# Design review: a minibinder against cysteine desulfurase

Target, cysteine desulfurase (possibly a single domain of it): MEFTKTVQISGDKDKYTISPEIKKYALLDLGFEQTNRGNFEYLGSLDTDNPFKPVARLRILINSDLDGFKMETLSGNGLRKINIFNHQRAAEFIQQYHYILDEMVARQIFTK

Starting minibinder, 82 residues: MTRRDRRLFARLSERARGAVRRARREPDPATVEYYATFPRPTPEKRAEAFRLRRELRPLGRVTVLGYVRGGRFIVAVRVEPR

Modelled complex:
């Protein structure tokens, strides 16, 4: 999957675009970690019932140049993509997903 | 962030550090979890939870999460026996 400037995951009405104001310190404050390749990875839980053993996770990978990203929602073990918008617990997962992304927009990681 | 909020974060840090020390000494330590609940999520509280995670990460055995449930912000810390 390629890094792109704008991502809209399947079922989401919102699109997210890398902000031109994106800063490394804001990524670290939001919980991203730098990978061995210099990319920035966020891996968080969408499962508020089982925060330490979640059923669903959000993965965001931003490239080292800070001009492209990938985003996917994953099963609890991180090995499979899942569609949180077509899920038995969709409302709960979507609420947490939007909360996380709204924080990233407020910190100028993305625009929407 | 209020003075009470700062005390709750400090308390969480203190408890996590104590749990790590006990786990290092005990022959069969149990997993322990600590929770702090804040009335509202704010960007400042989320940033503080990530700062706590970075602070505690070098100790090993510690996981820190921040999340929203029922309109409240919750910070959860788990210390594992390893």
């Amino acid at each position: 999957m390629e890094f792109t400037k704008t991502v809209q995951i399947s079922g989401d009405k919102d699109k997210y675009t890398i902000s031109p104001e994106i800063k490394k310190y804001a990524l670290l404050d939001l919980g991203f970690e730098q990978t061995n390749r210099g990319n920035f990875e966020y891996l968080g839980s969408l499962d508020t019932d089982n925060p330490f053993k979640p059923v669903a996770r959000l993965r965001i990978l931003i490239n080292s140049d800070l001009d492209g990203f990938k985003m996917e929602t994953l099963s609890g073990n991180g090995l499979r993509k899942i569609n949180i918008f077509n899920h038995q617990r969709a409302a709960e997962f979507i609420q947490q997903y939007h909360y996380i992304l709204d924080e990233m927009v407020a910190r100028q990681i993305f625009t929407k | 962030m209020t003075r009470r909020d700062r005390r709750l974060f400090a308390r969480l840090s203190e408890r996590a550090r104590g749990a790590v020390r006990r786990a290092r000494r005990e022959p069969d330590p149990a997993t322990v979890e600590y929770y702090a609940t804040f009335p509202r999520p704010t960007p400042e509280k989320r940033a503080e939870a990530f700062r706590l995670r970075r602070e505690l990460r070098p100790l090993g055995r510690v996981t820190v999460l921040g999340y929203v449930r029922g309109g409240r912000f919750i910070v959860a810390v788990r210390v594992e026996p390893r």

The site had three main regions. A target loop carrying Thr48, Asp49, Pro51 and Phe52 lay against the binder's strands. The target stretch from Leu28 to Glu33 met the binder's second helix. A target helix presented Tyr99 and Glu103 to binder residues near the start of that second helix, with Tyr99 also reaching the binder's second strand.

All structures described here, and all gains, losses and ties in binding, were estimated by computation rather than measured. Each trial was compared with the parent sequence, meaning the best design up to that point.

## 1. p.Arg46Met and p.Tyr67Leu

The variant with p.Arg46Met and p.Tyr67Leu outperformed the parent sequence in predicted binding. In the binder's second helix, Met46 kept the arginine's contacts with target Tyr99 and Glu103 and added target Leu30, a suitable partner for a flexible, nonpolar side chain. On the second strand, Leu67 rested against target Thr48 and Pro51 as the tyrosine had. Binder Arg78 also gained a hydrogen bond to the backbone of target Phe52. This trial did not separate the changes, and both were carried forward.

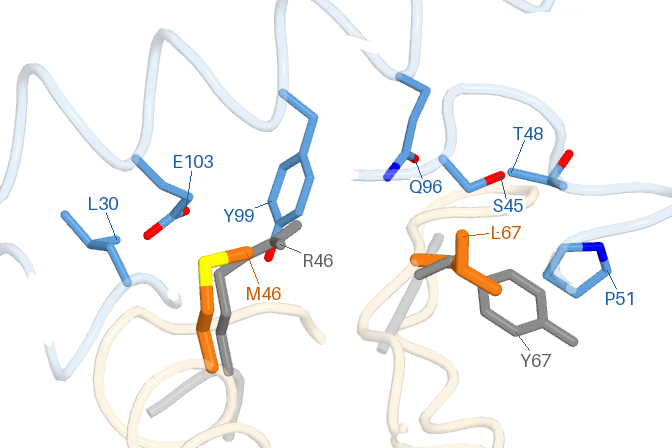
Changes p.Arg46Met and p.Tyr67Leu, with old side chains in gray, new ones in orange and target residues, including Leu30, Thr48, Pro51 and Tyr99, in blue. Here and below, any dashes link polar atoms that lie close in one sampled model; the description keeps to bonds found in a majority of the models.

## 2. p.Leu65Pro

The p.Leu65Pro variant was flagged as a far looser predicted binder than the parent sequence. Leu65, on the binder's second strand, had covered target Pro51 and Phe52, but the variant could not be placed reliably on the target. Proline lacks a backbone amide hydrogen and fits poorly within a sheet, so it may have distorted the strand. Leu65 stayed.

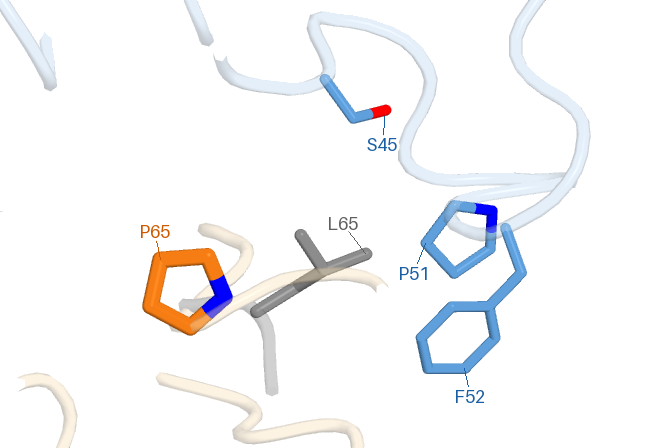
Change p.Leu65Pro, overlaid on the parent's pose, with target Ser45, Pro51 and Phe52.

## 3. p.Glu33Met and p.Val68Glu

The computed verdict on p.Glu33Met with p.Val68Glu was greatly reduced binding. Binder Glu33, on the first strand, had touched target Phe52. Binder Val68, on the second, had leaned on target Tyr99 and made a backbone hydrogen bond to target Gln96. No dependable bound structure emerged. Placing a charge against the tyrosine ring was a plausible cost, although either change could have been responsible. Neither was kept.

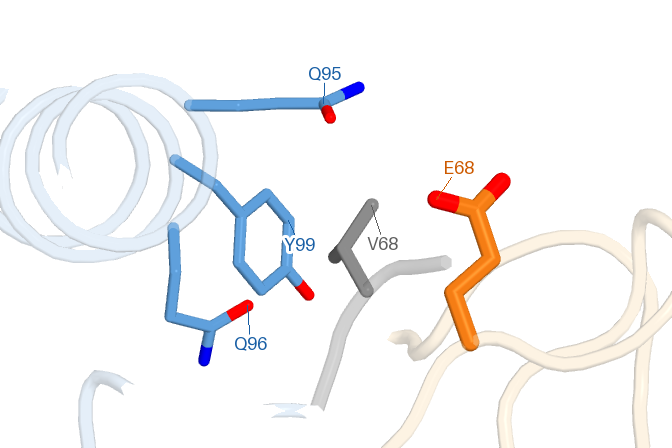
Change p.Val68Glu, overlaid on the parent's pose, with target Gln95, Gln96 and Tyr99.

## 4. p.Tyr35Arg and p.Ala76Met

The binder with p.Tyr35Arg and p.Ala76Met was expected to bind far less avidly than the parent sequence. First-strand Tyr35 had grazed target Pro51 and Phe52, whereas arginine found no lasting partner. Third-strand Met76 added target Pro51 to the alanine's contact with Phe52. Elsewhere, binder Arg53 lost its hydrogen bond to the backbone of target Gly31 and its salt bridge to target Glu33. New bulk or charge on the sheet may have shifted how the helix sat. Both changes were discarded.

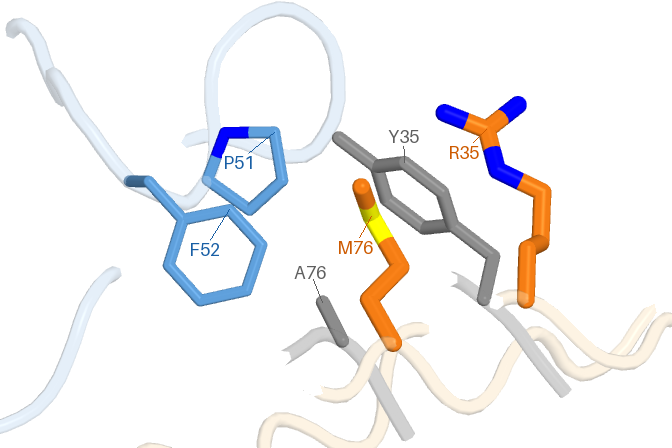
Changes p.Tyr35Arg and p.Ala76Met beside target Pro51 and Phe52.

## 5. p.Met46Ile and p.Leu67Lys

The variant with p.Met46Ile and p.Leu67Lys was one to drop, with far worse predicted binding than the parent sequence. Binder Met46 had contacted target Leu30, Tyr99 and Glu103, and binder Leu67 had contacted target Thr48 and Pro51. The variant's placement was too uncertain to assign new contacts. Branched isoleucine suits a helix less well than methionine, and lysine would bring charge to a largely nonpolar contact, so either might have contributed.

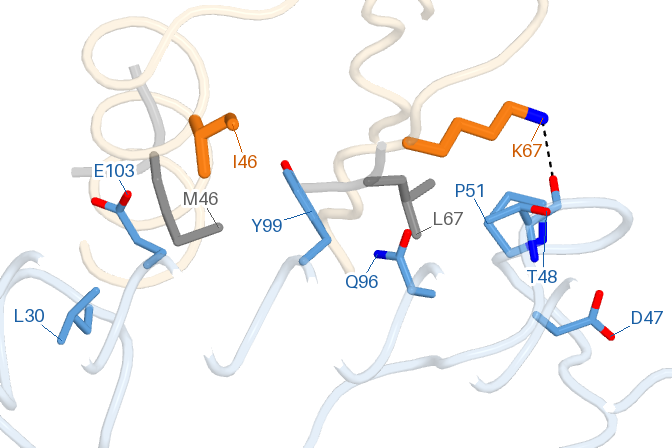
Changes p.Met46Ile and p.Leu67Lys with target Leu30, Thr48, Pro51, Tyr99 and Glu103.

## 6. p.Arg53Tyr and p.Val68Tyr

With p.Arg53Tyr and p.Val68Tyr, the binder ranked below the parent sequence in predicted affinity. On the second helix, Tyr53 still touched target Gly31 but lacked the arginine's hydrogen bond to its backbone, and a hydrogen bond replaced the salt bridge to target Glu33. Binder Arg57 lost its bridge to that glutamate too. Binder Tyr68 kept the valine's contacts and added target Gln95. Lost charge pairing was a reasonable, though untested, explanation. Neither change was retained.

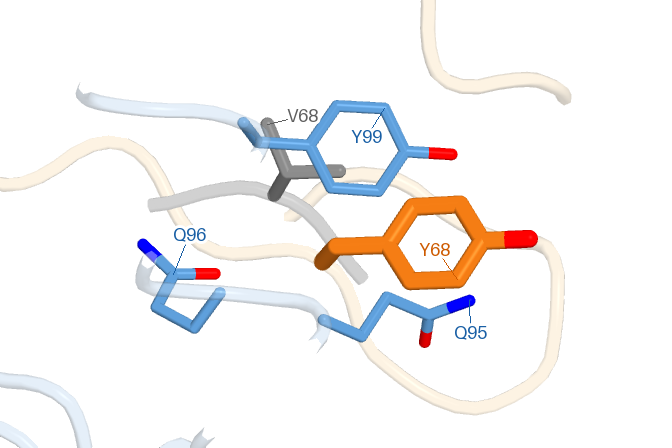
Change p.Val68Tyr beside target Gln95, Gln96 and Tyr99.

## 7. p.Arg69Lys

The modelled binding of the p.Arg69Lys variant paralleled that of the parent sequence. On the second strand, lysine preserved the salt bridge to target Asp49 and the contact with target Thr48, but not the hydrogen bond to the Thr48 backbone. This suggested that a positive side chain was sufficient here and that the hydrogen bond added little. Arg69 remained.

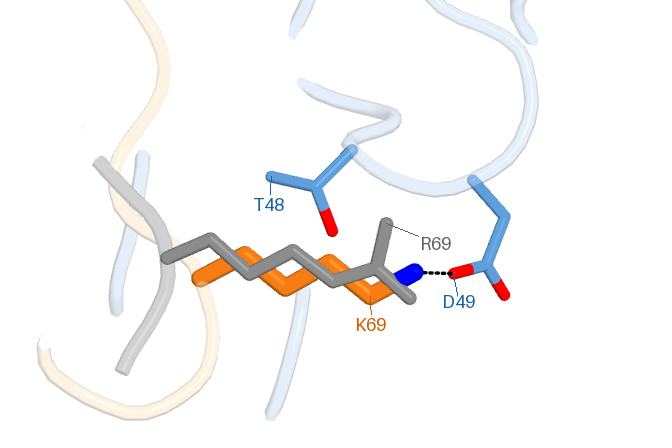
Change p.Arg69Lys beside target Thr48 and Asp49.

## 8. p.Val68Tyr and p.Phe73Val

The prediction flagged p.Val68Tyr with p.Phe73Val as probably binding more loosely than the parent sequence. Binder Tyr68 held on to target Gln96 and Tyr99 and added a hydrogen bond to target Glu103. However, third-strand Val73 lost the phenylalanine's contact with target Tyr99, and binder Pro41 and Met46 also came away from that ring. Thinner packing around Tyr99 may have been the cost, but Tyr68 had now appeared in two lower-ranked variants and remained suspect. Both changes were set aside.

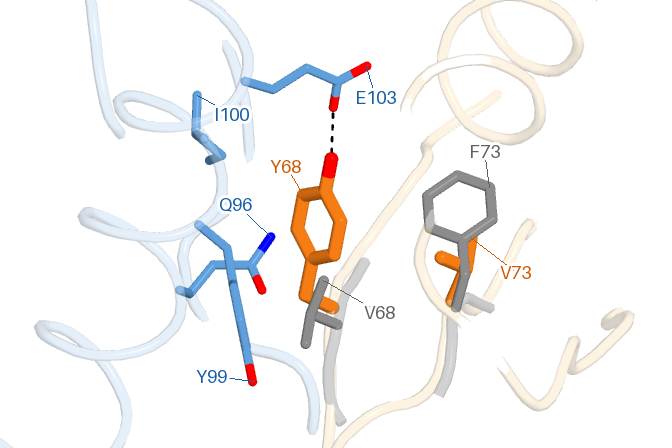
Changes p.Val68Tyr and p.Phe73Val with target Gln96, Tyr99, Ile100 and Glu103.

## 9. p.Thr63Phe and p.Leu67Trp

The verdict on p.Thr63Phe with p.Leu67Trp was a steep fall in predicted binding. On the second strand, Thr63 had sat against target Phe52, and Leu67 against target Thr48 and Pro51. The variant had no well-defined binding position. The large rings may have crowded the target loop, though their separate effects were unknown. The parent sequence stood.

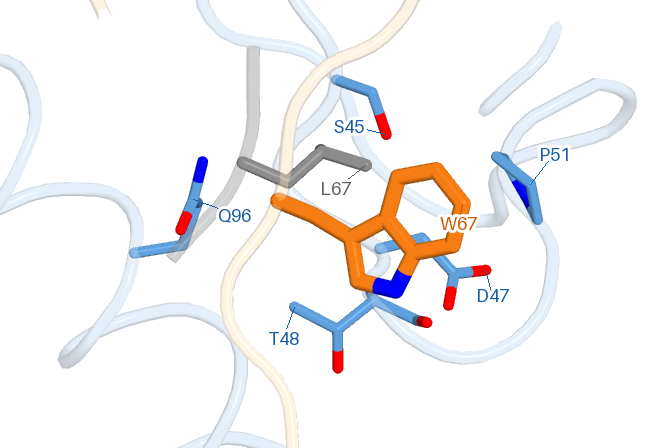
Change p.Leu67Trp with target Ser45, Asp47, Thr48, Pro51 and Gln96.

## 10. p.Phe50His and p.Arg78Phe

The binder with p.Phe50His and p.Arg78Phe was predicted to bind much less avidly than the parent sequence. Second-helix Phe50 had lain across target Asp29, Leu30 and Gly31, while third-strand Arg78 had flanked target Phe52 and hydrogen-bonded to its backbone. Histidine is more polar than phenylalanine, and a phenylalanine side chain cannot donate that bond. Without a trustworthy model of the complex, both explanations remained conjecture. Neither change was adopted.

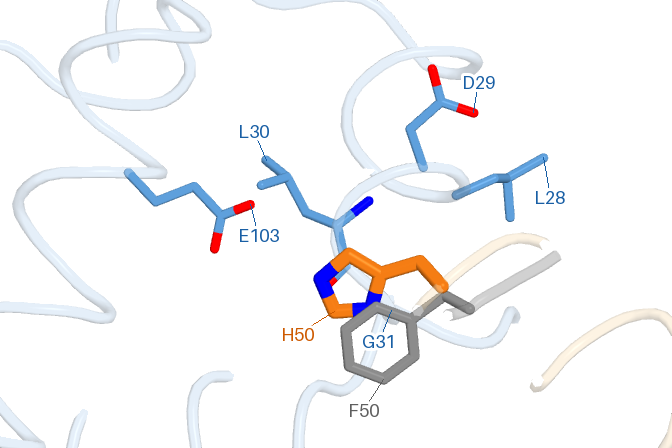
Change p.Phe50His with target Leu28, Asp29, Leu30, Gly31 and Glu103.

## 11. p.Leu65Val and p.Val77Met

The variant with p.Leu65Val and p.Val77Met was a keeper, predicted to bind better than the parent sequence. Binder Val65 retained the leucine's contacts with target Pro51 and Phe52 and added target Ser45. Third-strand Met77, like the valine before it, only brushed target Phe52. Elsewhere, binder Arg53 settled against target Glu33 and binder Val68 reached target Gln95, while binder Met46 drew back from target Tyr99 and Glu103. Valine's preference for strands may have helped, but neither change could be credited alone. Both were carried forward.

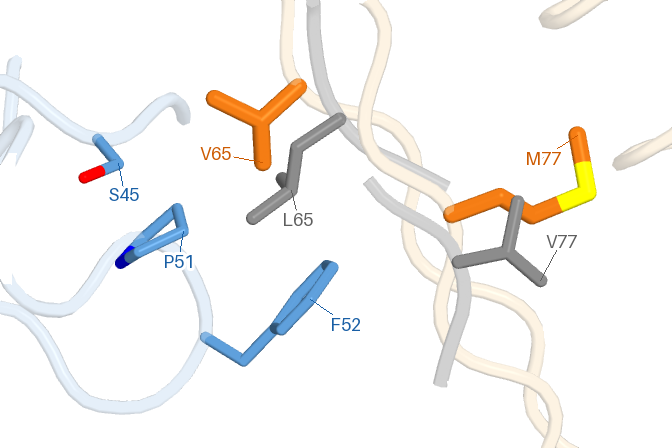
Changes p.Leu65Val and p.Val77Met with target Ser45, Pro51 and Phe52.

## 12. p.Met46Arg

With p.Met46Arg, the binder ranked far below the parent sequence in computed binding. Met46 had only skimmed target Asp29 and Tyr99, whereas the restored arginine lay against target Tyr99 and Glu103, so the local contacts did not explain the result. Partly burying a charge may have been costly, or the binder may have shifted, since its contacts with target Ser45 and Gln95 disappeared. This isolated reversal supported a role for methionine in the first trial, and Met46 stayed.

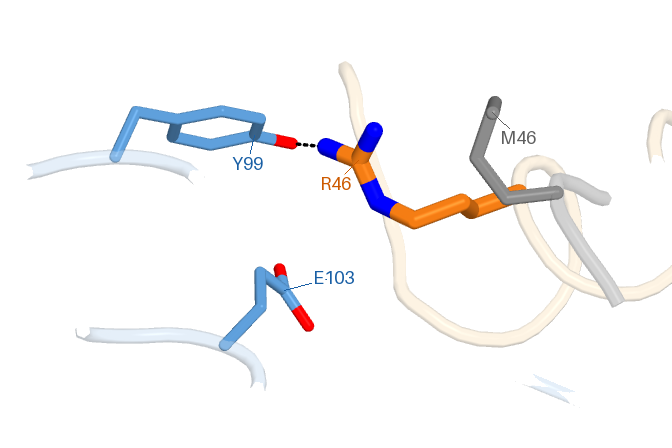
Change p.Met46Arg beside target Tyr99 and Glu103.

## 13. p.Arg54Ile and p.Thr63Asp

The variant with p.Arg54Ile and p.Thr63Asp underperformed the parent sequence by a wide margin in predicted binding. Second-helix Arg54 had made only glancing contact with target Leu28, and isoleucine instead met target Asp29 and Gly31. Binder Asp63 still touched target Phe52, but binder Tyr35 no longer did. A carboxylate beside that aromatic ring, or the loss of positive charge near target Asp29, could have accounted for the decline. Both changes were rejected.

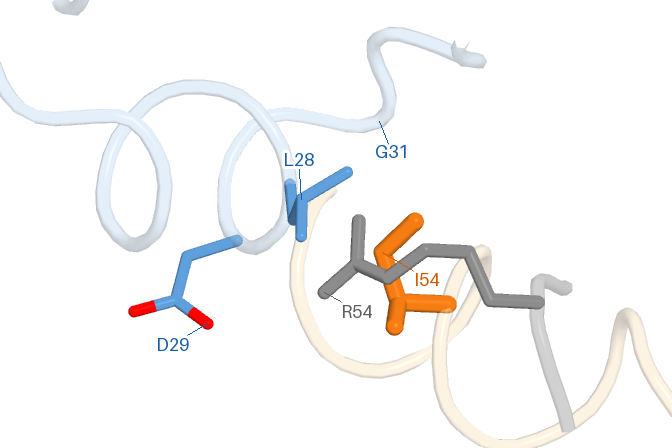
Change p.Arg54Ile, with the parent overlaid on the variant's pose, beside target Leu28, Asp29 and Gly31.

## 14. p.Phe50Val and p.Arg53Lys

The pairing of p.Phe50Val and p.Arg53Lys was flagged for much looser modelled binding than the parent sequence. Binder Val50 still reached target Leu30 and Gly31, but Lys53 sustained none of the arginine's interactions with target Gly31 and Glu33. Unlike position 69, position 53 seemed to need arginine's reach and branched hydrogen-bonding group, although the smaller residue at 50 may have shared the blame. Neither change was kept.

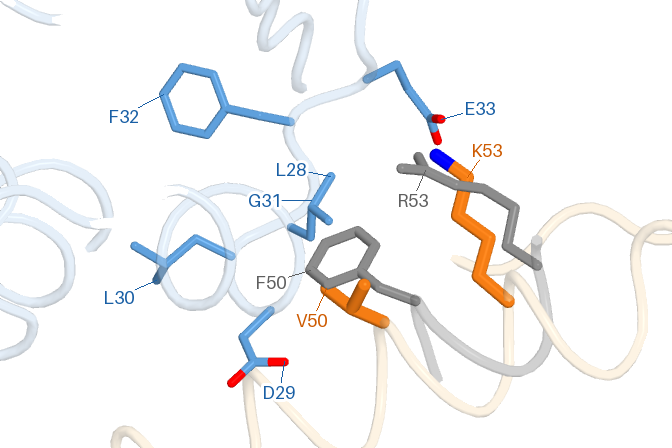
Changes p.Phe50Val and p.Arg53Lys along target Leu28 through Glu33.

## 15. p.Arg57Met and p.Phe73Pro

The computed verdict on p.Arg57Met with p.Phe73Pro was sharply reduced binding. Binder Arg57, on the second helix, had formed a salt bridge with target Glu33, and binder Phe73 had adjoined target Tyr99. How the variant would sit on the target remained unresolved. Methionine removed the charge, while proline removed the aromatic ring and may have disrupted the third strand. The parent sequence was retained.

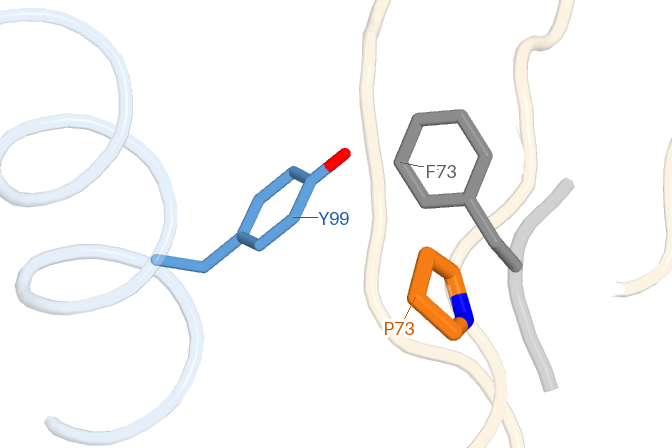
Change p.Phe73Pro beside target Tyr99.

## 16. p.Val65Tyr

The binder with p.Val65Tyr was expected to bind more avidly than the parent sequence. Tyr65 kept the valine's contacts with target Ser45, Pro51 and Phe52, extended to target Gly44 and hydrogen-bonded to target Arg57. Binder Tyr35, Met46 and Phe50 also gained contact with target Pro51, Tyr99 and Asp29, respectively. The benefit belonged to this single change, probably because the ring covered more surface while its hydroxyl found a polar partner. It was carried forward.

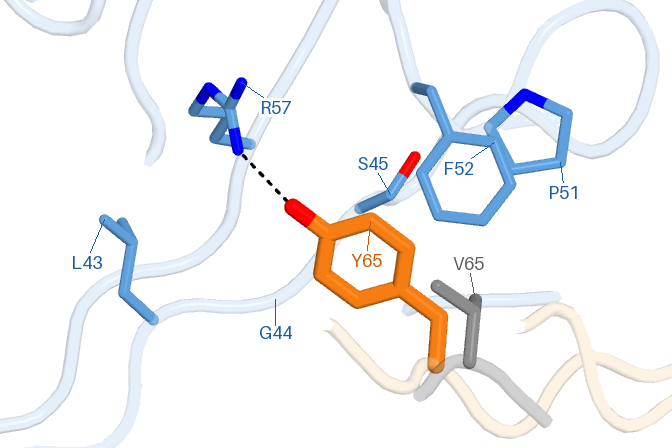
Change p.Val65Tyr with target Leu43, Gly44, Ser45, Pro51, Phe52 and Arg57.

## The best design

The highest-ranked design differed from the start by p.Arg46Met, p.Leu65Tyr, p.Tyr67Leu and p.Val77Met. Its predicted binding was far better than that of the start, and its interface was modelled with confidence.

Final sequence: MTRRDRRLFARLSERARGAVRRARREPDPATVEYYATFPRPTPEKMAEAFRLRRELRPLGRVTVYGLVRGGRFIVAMRVEPR

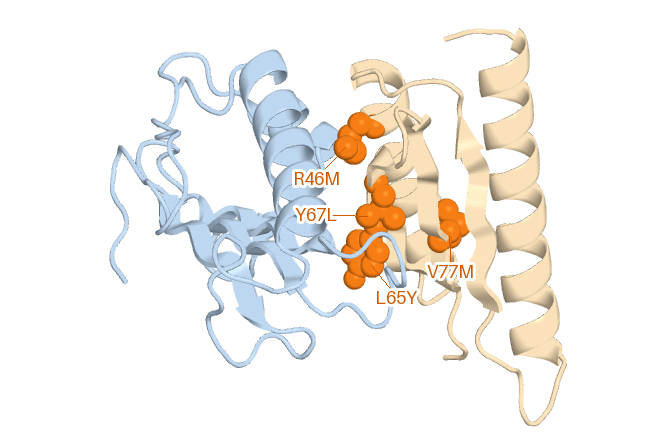
The whole final complex, with the target in pale blue, the binder in pale orange and side chains that differ from the start as orange spheres.

## What the predictions favored

At target Pro51 and Phe52, the predictions favored a binder sheet with tyrosine at 65, surrounded by the modest side chains of Thr63, Leu67 and Ala76 and supported by Tyr35 and Arg78. Either arginine or lysine at binder position 69 served to pair with target Asp49. Binder Met77 had no demonstrated role of its own.

Around target Tyr99, they favored nonpolar cover from binder Pro41, Met46, Val68 and Phe73, with methionine strongly preferred to arginine at 46. Nearby, binder Gly66 and Val68 made backbone hydrogen bonds to target Gln96.

Along target Leu28 to Glu33, they favored binder Phe50 bordered by arginines. Binder Arg53 and Arg57 paired with target Glu33, binder Arg54 paired with target Asp29, and Arg53 and Arg54 also hydrogen-bonded to the target backbone.

Only binder positions 46, 65 and 69 were tested alone, so the other preferences were less certain. Within that limit, the predictions argued against proline in the strands, new charges beside target Pro51, Phe52 or Tyr99, added bulk at binder positions 63, 67, 68 and 76, and giving up binder Phe50, Phe73 or the arginines at 53, 54 and 57.